Substitutions in a nanobody directed at a Thioclava lipocalin-domain protein

The target is a lipocalin/cytosolic fatty-acid binding domain-containing protein from Thioclava sp. SK-1.

Target sequence: MRADDTSISSIVLFSPERFSGDWQVLESATQGCHGAPQHWRWDGTSRFTLSGVDCTGIKPTHLGGVAALTGPGARMMPDTGFGREPIWVLWVDQDYRIAVLGTPSGQFGQIIGRKGIEDRPDLRKAAREILEFNGYFPAAIGH

Starting nanobody (VHH), numbered sequentially along the chain: QVQLQESGGGLVQPGGSLRLSCAASGTNLEDSLTGWYRQAPGKERELVASIDDDGSTKYAESVEGRFTISRDNVKNTLYLQMNSLKPEDTAMYYCRDFYTDSWGQGTQVTVSS

Co-folded model of the target and the binder:
Amino acid sequence: MRADDTSISSIVLFSPERFSGDWQVLESATQGCHGAPQHWRWDGTSRFTLSGVDCTGIKPTHLGGVAALTGPGARMMPDTGFGREPIWVLWVDQDYRIAVLGTPSGQFGQIIGRKGIEDRPDLRKAAREILEFNGYFPAAIGH
Amino acid sequence: QVQLQESGGGLVQPGGSLRLSCAASGTNLEDSLTGWYRQAPGKERELVASIDDDGSTKYAESVEGRFTISRDNVKNTLYLQMNSLKPEDTAMYYCRDFYTDSWGQGTQVTVSS
């Protein structure tokens, strides 16, 4: 849950090609999601195919469907997954190893990472600070 | 305390079949997303099959059509039926209950000619 009086913005420069691939959920308010797979497969033009585990509801469920890239930067619109909430990438590190996801509605915030991210606790700390800057409380991401 | 115990692994020839079981205590598998992971030597652990609390199933592309996940809610046991086994299916297989973040200790499956 995000504070009502705090706006969010997505990143300006975004490469769907580099974002494509396999991620794992590092931090989410949904219990039981640590390490859960989240796969984003870019089609080359307009959409990601989603698979893995959906960590945006009360409990983990299957993730499916597609998400269309709909705006400048990293704004995606799922057709099925993530509760059909618009998904914005609020930050991604320079090498696309860790990313912060949020929603304009504030329904959830999430940190996702590639395999090997455990060697970079500095990036995970930075991701948490990005969520806090965008108005997410620590409890909203499973702290 | 949640406990997950896998069984049913072993040595099998290519084309053969095995059925893995994961008996659970301290949690109800029917209330959770549960699944089977595998880890081959030198490779990352990967989710190969999962079953949601509503009974819907999903499979990794590499096993779809050959593996079937199922759940017996009376016995509180998760199963993986593995058919048409290939050498690349050789791995340690683990069951996971996502909601409790619980893992079994694993059962070895070895497929060799």
């Amino acid at each position: 849950m995000r504070a009502d009086d705090t706006s969010i913005s997505s990143i300006v420069l975004f490469s769907p090609e580099r974002f494509s691939g396999d991620w794992q959920v590092l931090e989410s308010a949904t219990q039981g999601c640590h390490g859960a797979p989240q796969h984003w497969r870019w089609d080359g033009t307009s959409r990601f195919t989603l698979s893995g585990v959906d960590c945006t509801g009360i409990k983990p469920t299957h993730l499916g469907g597609v998400a269309a890239l709909t705006g400048p930067g990293a704004r995606m619109m799922p057709d099925t997954g993530f509760g059909r909430e618009p998904i914005w990438v609020l930050w991604v590190d320079q090498d696309y190893r860790i990313a912060v996801l949020g929603t304009p509605s504030g329904q959830f915030g999430q940190i996702i990472g590639r395999k090997g991210i455990e060697d970079r606790p500095d990036l995970r700390k930075a991701a948490r600070e990005i969520l806090e800057f965008n108005g997410y409380f620590p409890a909203a991401i499973g702290h | 305390q949640v406990q997950l115990q896998e069984s049913g692994g072993g040595l099998v020839q290519p084309g053969g079949s095995l059925r893995l079981s994961c008996a659970a205590s301290g949690t109800n598998l029917e209330d959770s997303l549960t699944g089977w992971y595998r880890q081959a030597p030198g490779k990352e652990r990967e989710l190969v099959a999962s079953i949601d609390d509503d009974g819907s199933t999903k499979y990794a592309e590499s096993v779809e059509g050959r593996f079937t996940i199922s759940r017996d809610n009376v016995k509180n046991t998760l199963y993986l039926q593995m058919n048409s086994l290939k050498p690349e299916d050789t791995a340690m297989y683990y069951c996971r209950d996502f909601y409790t973040d619980s893992w079994g200790q694993g059962t070895q499956v070895t497929v060799s000619s």

All structures and effects on binding described here come from computational prediction, not from laboratory measurement.

Once R96K/F98L is introduced into the starting design, the first reference, the predicted interaction weakens sharply. In the reference CDR3, Arg96 hydrogen-bonds to the backbone of target His34, and Phe98 rests on target Ala36, Val53 and Pro60. The variant cannot be placed reliably. Charge and hydrophobicity are conserved, so side-chain shape may matter, although the two substitutions cannot be separated.

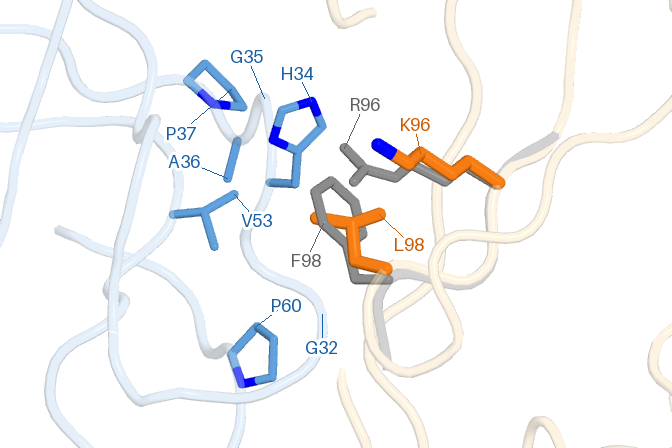
R96K/F98L overlaid on the reference pose near target His34, Ala36, Val53 and Pro60, with old side chains gray, new ones orange and target residues blue. Each close-up shows one of several predicted models, with close polar atoms joined by dashes; the description keeps to bonds found in a majority of the models.

After L33Y/R96E, the predicted affinity is much lower, and no dependable pose emerges. Binder Leu33, in CDR1, lies against target Val53, Pro60, Thr61 and His62, where tyrosine may be too bulky. Glutamate at binder position 96 cannot donate arginine's hydrogen bond to the target backbone. Either could be responsible.

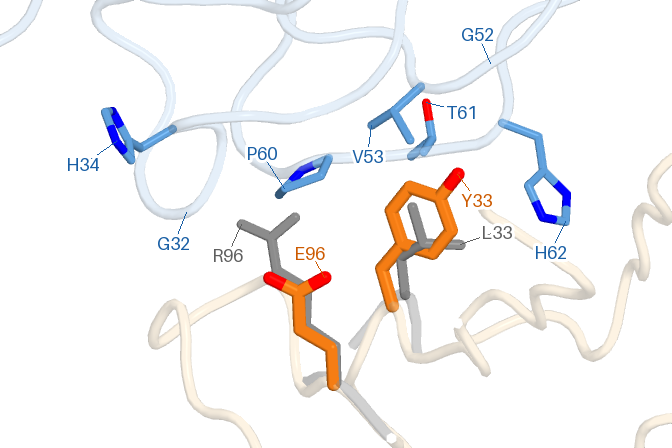
L33Y/R96E overlaid on the reference pose near target His34, Val53, Pro60 and His62.

Given D53H/T57H/K58F, the variant is expected to surpass the reference in binding, and it becomes the new reference. All three positions lie in CDR2. Binder Lys58 contacts only target His62, whereas Phe58 also reaches target His39 and Gly52, and framework Glu44 gains a hydrogen bond to the backbone of target Gly116. Binder His53 gives up aspartate's salt bridge to target Lys59 and only grazes target Thr61, while position 57 remains marginal to target His62. The gain belongs to the set as a whole.

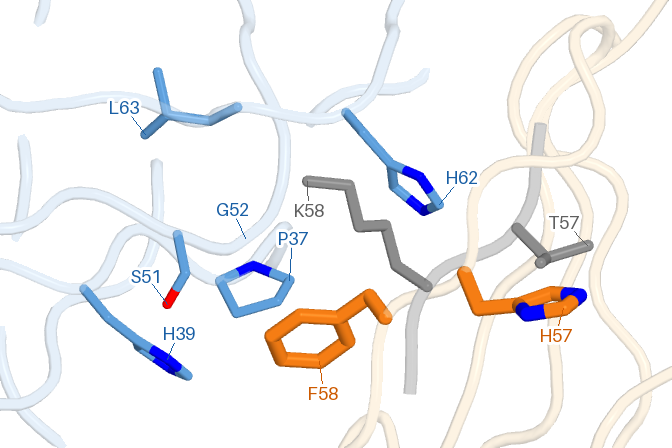
K58F and T57H beside target His39, Gly52 and His62.

S50V makes predicted binding far weaker. Ser50, in CDR2, hydrogen-bonds to target His62, and with valine the model finds no convincing arrangement. Losing the hydroxyl and adding a branched side chain both plausibly disturb this polar contact.

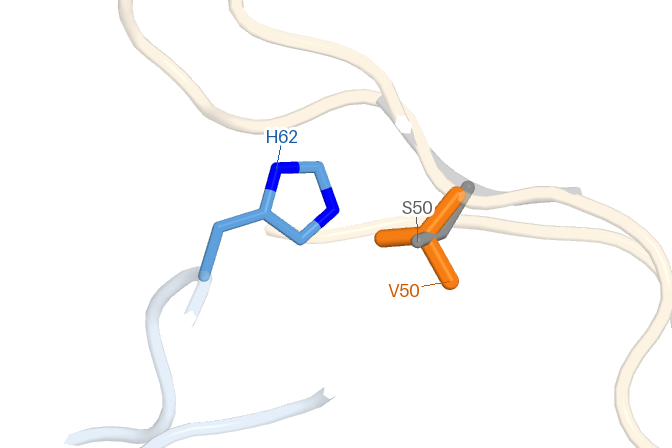
S50V overlaid on the reference pose beside target His62.

With F58A, the predicted affinity rises, and this variant takes over as the reference. Binder Ala58 retains contact with target His62 but not with His39 or Gly52. The bond from binder Glu44 to target Gly116 disappears, as does a contact between binder Asp101 and target Gly32, while binder Ser50 now packs against target His62. The aromatic ring is evidently dispensable, and a small residue may let CDR2 settle better around the histidine.

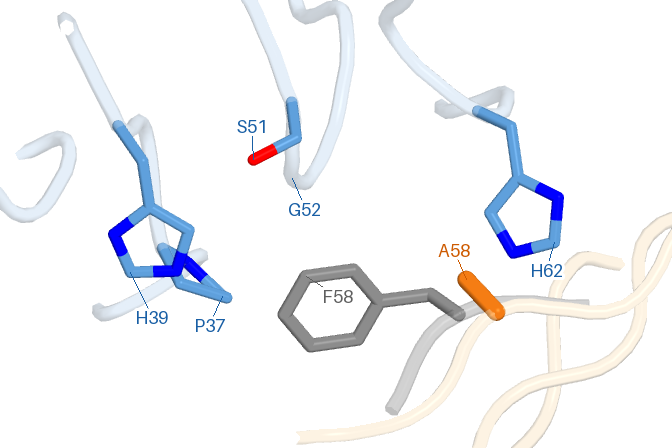
F58A beside target His39, Gly52 and His62.

Once S50D is introduced, the modelled interaction weakens severely. Binder Ser50 both hydrogen-bonds to target His62 and packs against it, whereas the aspartate variant has no reliable pose. Since valine also fares poorly, the site seems to need serine's small, neutral hydroxyl rather than polarity in general.

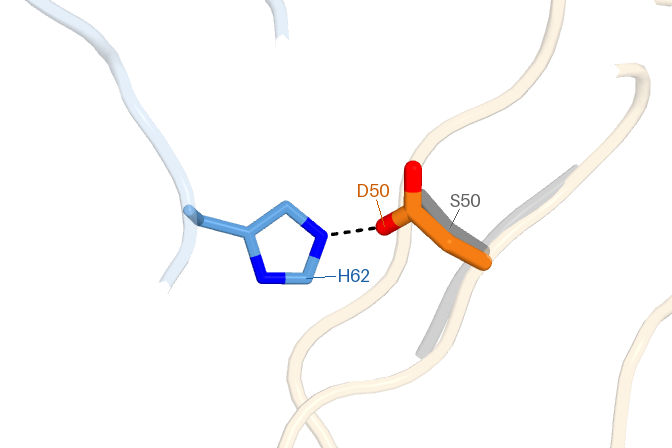
S50D beside target His62.

After D52E, the computed affinity is much lower. Like aspartate, Glu52 in CDR2 contacts target Thr61 and His62 and bonds to the His62 backbone, and it even adds a hydrogen bond to that residue. However, binder Ser50 loses its packing on target His62, binder Ser56 loses its hydrogen bond to the same histidine, and binder Tyr99 no longer rests on target Lys59. The extra methylene probably unsettles these neighboring contacts.

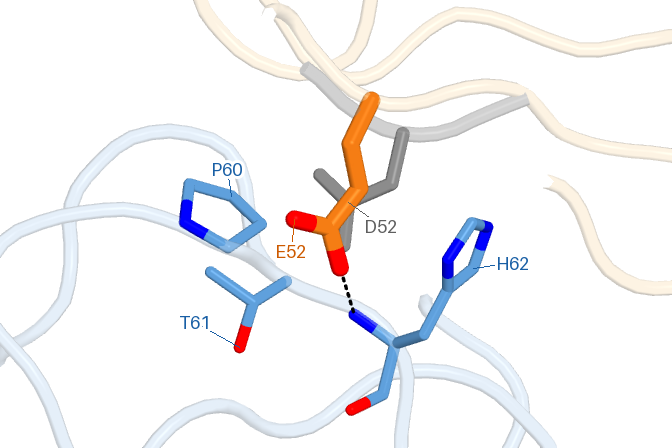
D52E beside target Pro60, Thr61 and His62.

Given L33P/D52R, the variant is expected to fall far short of the reference. The binder leaves its contacts around target His62 and adopts a different pose. Its Pro33 lies on target Arg84 and Glu85, while its Arg52 forms a salt bridge with target Glu85, hydrogen-bonds to target Thr56 and Phe82, and contacts target Gln107. These interactions apparently do not compensate for the original ones.

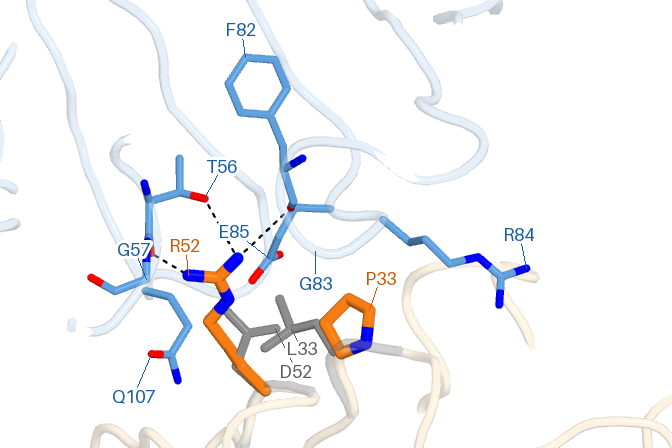
L33P/D52R near target Thr56, Phe82, Arg84 and Glu85, with the earlier binder overlaid on the variant's pose.

L33V makes predicted binding much weaker and leaves the pose uncertain. Valine is hydrophobic but shorter, and probably cannot span target Val53, Pro60, Thr61 and His62 as binder Leu33 does. With the tyrosine and proline variants, this suggests a need for a close shape match.

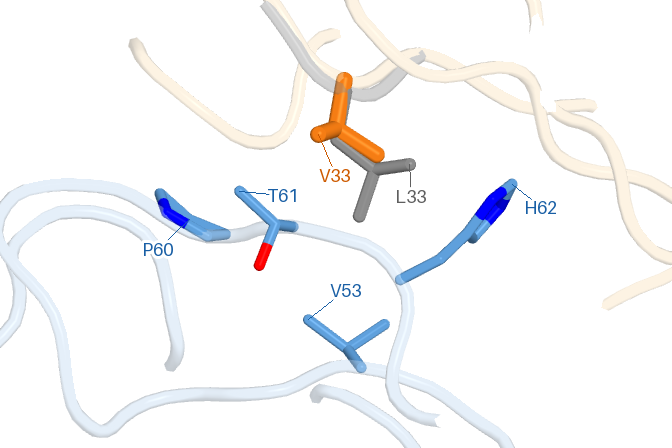
L33V overlaid on the reference pose near target Val53, Pro60, Thr61 and His62.

With D31Q/S50Q/F98K, the predicted affinity falls steeply, and no trustworthy complex results. Asp31, in CDR1, bonds to target Lys59 through its backbone, which glutamine could in principle also do. Likelier causes are the enlargement of binder Ser50 beside target His62 and the charge that replaces binder Phe98 on the nonpolar target patch of Ala36, Pro37, Val53 and Pro60.

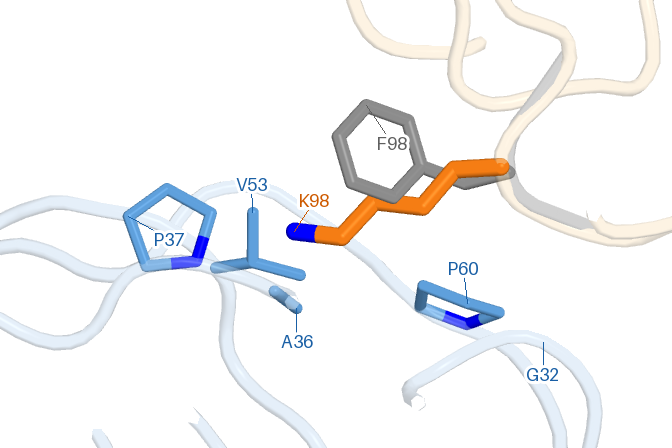
F98K overlaid on the reference pose near target Ala36, Pro37, Val53 and Pro60.

Once D52A/H53L/S56H is introduced, the predicted interaction weakens greatly, with no well-defined pose. Binder Asp52 and Ser56 both hydrogen-bond to target His62, whereas binder His53 hardly reaches target Thr61. Disruption of the two bonds is a reasonable explanation, but no substitution is isolated.

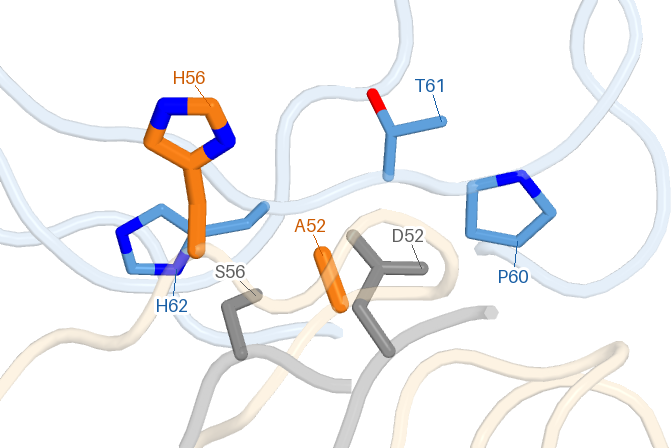
D52A and S56H beside target Pro60, Thr61 and His62.

After F98Y, the modelled affinity is far lower, and the binder cannot be positioned with confidence. The only addition is a hydroxyl on the ring that covers target Ala36, Pro37, Val53 and Pro60. That surface may offer it neither room nor a bonding partner.

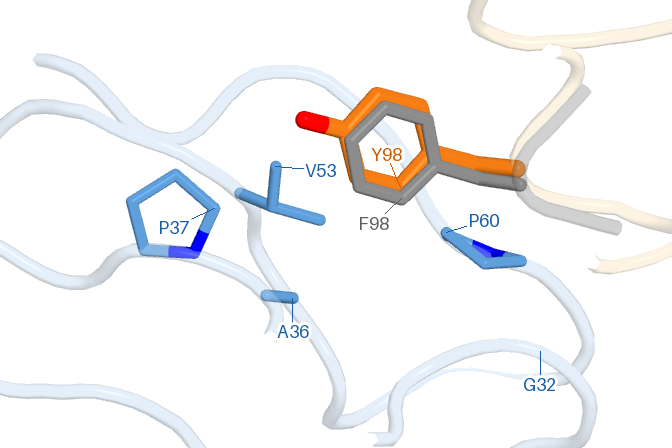
F98Y beside target Ala36, Pro37, Val53 and Pro60.

Given R96Y, the variant is expected to bind far less well than the reference. Binder Arg96 bonds to the backbone of target His34, and the tyrosine variant yields no credible pose. As the lysine and glutamate variants also lose heavily, albeit alongside other substitutions, the reach and donor geometry of the guanidinium group appear important.

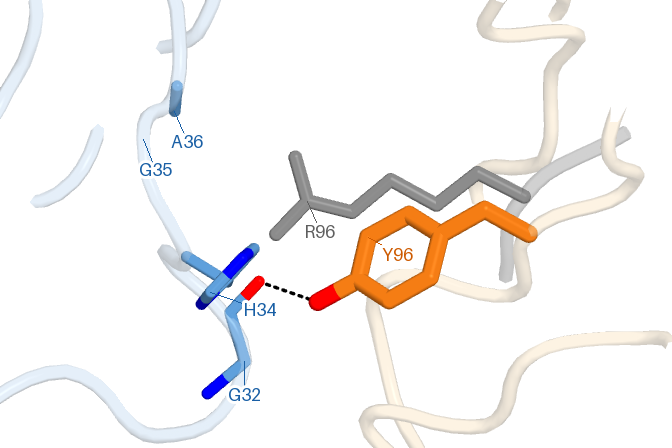
R96Y beside target Gly32, His34 and Gly35.

S50H/D52H/F98Y makes predicted binding much weaker, again without a settled pose. Two imidazole rings replace the binder's compact hydrogen-bonding partners for target His62 and may crowd it. F98Y is already very unfavorable alone, so the histidines' share is unknown.

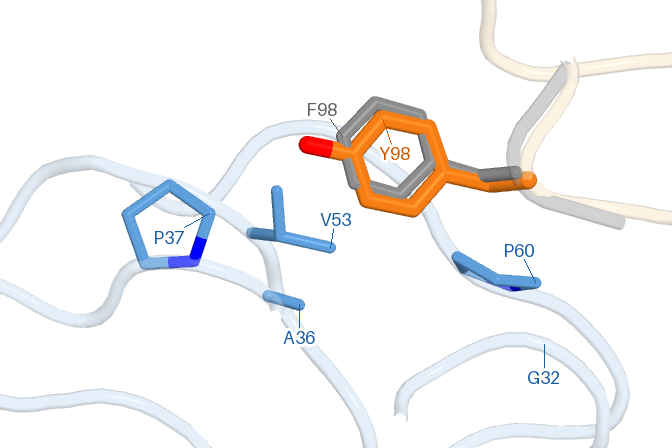
F98Y overlaid on the reference pose near target Ala36, Pro37, Val53 and Pro60.

With I51N/D52S/Y99E, the predicted affinity falls. Binder position 51 skims target His62 before and after. Binder Ser52 still touches that histidine but lacks aspartate's bond to its backbone and the contact with target Thr61, and binder Ser50 loses its packing. In CDR3, Glu99 stays against target Lys59 but drops Tyr99's backbone hydrogen bond to target Gln31. These losses together may explain the decline.

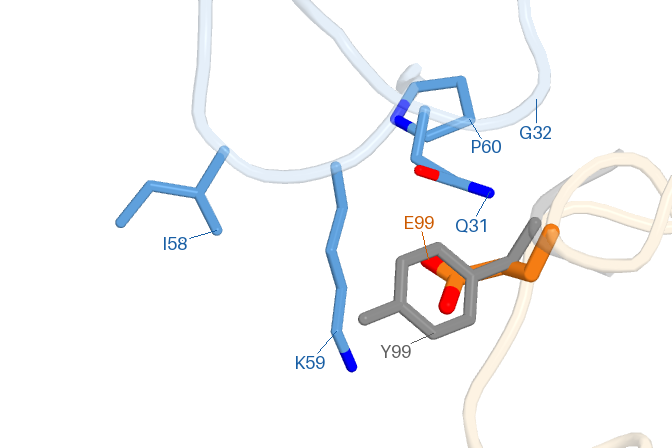
Y99E beside target Gln31, Lys59 and Pro60.

Once D31S/H57P/F98Y is introduced, the computed interaction weakens markedly, and the placement is unreliable. Binder Asp31 bonds to target Lys59 through its backbone, and binder His57 only brushes target His62, although proline could distort CDR2. F98Y may account for the result by itself.

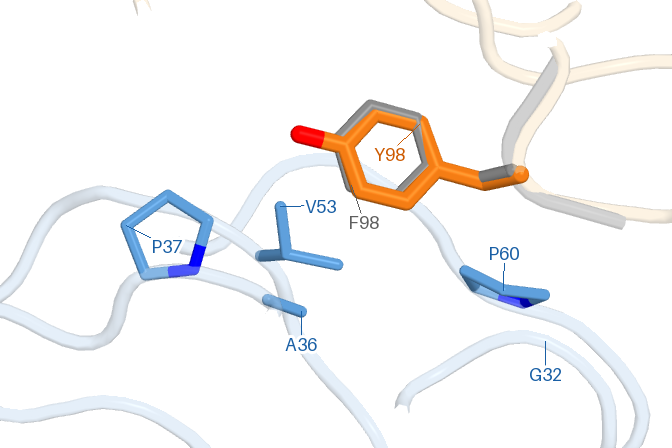
F98Y overlaid on the reference pose near target Gly32, Ala36, Val53 and Pro60.

After S32D/H53D, the predicted affinity is much higher, and the variant becomes the reference. Binder position 53 exchanges a glancing contact with target Thr61 for the starting design's salt bridge to target Lys59. Position 32, in CDR1, has no consistent target contact as either serine or aspartate. The restored charge pair is the more evident explanation, though an indirect contribution from binder Asp32 cannot be excluded.

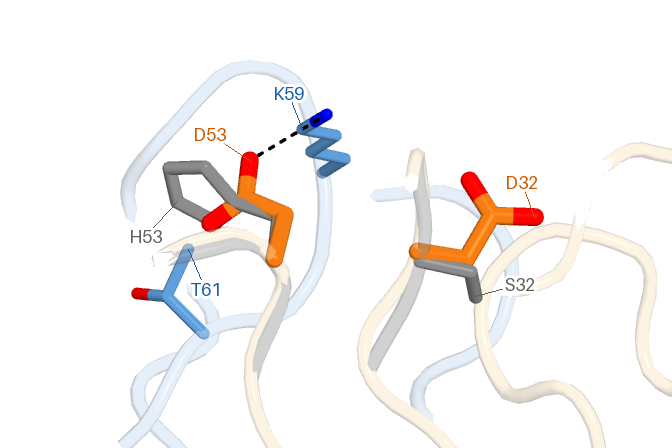
S32D/H53D with target Lys59 and Thr61.

Given D52R/Y99I, the variant is expected to fall far below the reference in binding, and its pose is unresolved. Arginine replaces binder Asp52, a close partner of target Thr61 and His62, with a long positive side chain. Isoleucine removes the ring of binder Tyr99, which lies on target Gln31, Lys59 and Pro60. Both changes plausibly contribute.

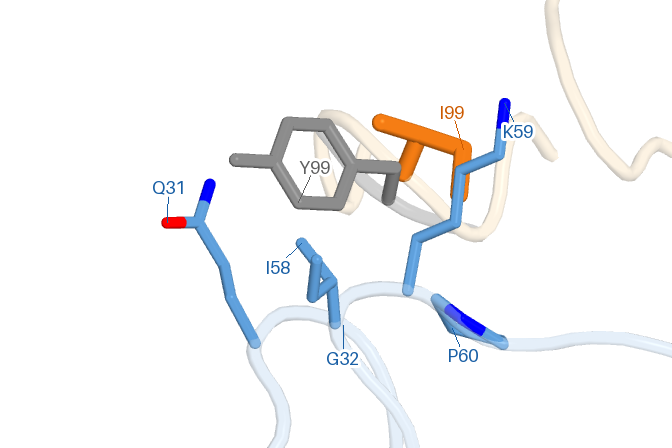
Y99I overlaid on the reference pose near target Gln31, Lys59 and Pro60.

The best design overall is the reference produced by the S32D/H53D step, which differs from the start by S32D/T57H/K58A. Its interface is modelled with confidence, and it is predicted to bind far better than the starting nanobody.

Final sequence: QVQLQESGGGLVQPGGSLRLSCAASGTNLEDDLTGWYRQAPGKERELVASIDDDGSHAYAESVEGRFTISRDNVKNTLYLQMNSLKPEDTAMYYCRDFYTDSWGQGTQVTVSS

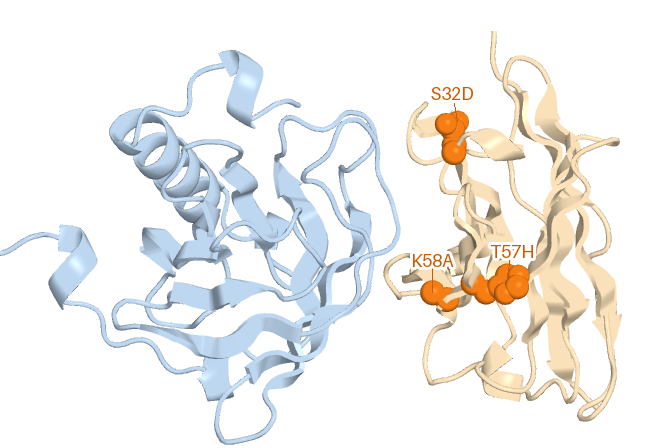
The final complex, with the target pale blue, the binder pale orange and side chains that differ from the start as orange spheres.

For this target, the predictions favor a closely fitted nonpolar center: binder Leu33 against target Val53, Pro60, Thr61 and His62, and binder Phe98 against target Ala36, Val53 and Pro60. Around target His62 they favor compact hydrogen-bonding residues, namely binder Ser50, Asp52 and Ser56, with alanine preferred to phenylalanine at position 58. Target Lys59 is best served by a salt bridge from binder Asp53, accompanied by a backbone bond from Asp31 and packing from Tyr99, which also bonds to target Gln31. Binder Arg96 supplies hydrogen bonds to the backbone of target Gly32 and His34. The evidence for positions 31, 53, 56 and 99 comes only from combined substitutions. At the periphery, framework Leu47 contacts target Pro37, and framework Glu44 contacts target Lys115 while lying near the like-charged target Glu118, but neither is varied.

The predictions disfavor shortening binder Leu33, adding a hydroxyl to Phe98, lengthening Asp52, and replacing Ser50 or Arg96 with any of the residues tried. Even conservative substitutions at these positions are costly in the models, and a side chain that makes additional contacts does not necessarily improve predicted binding.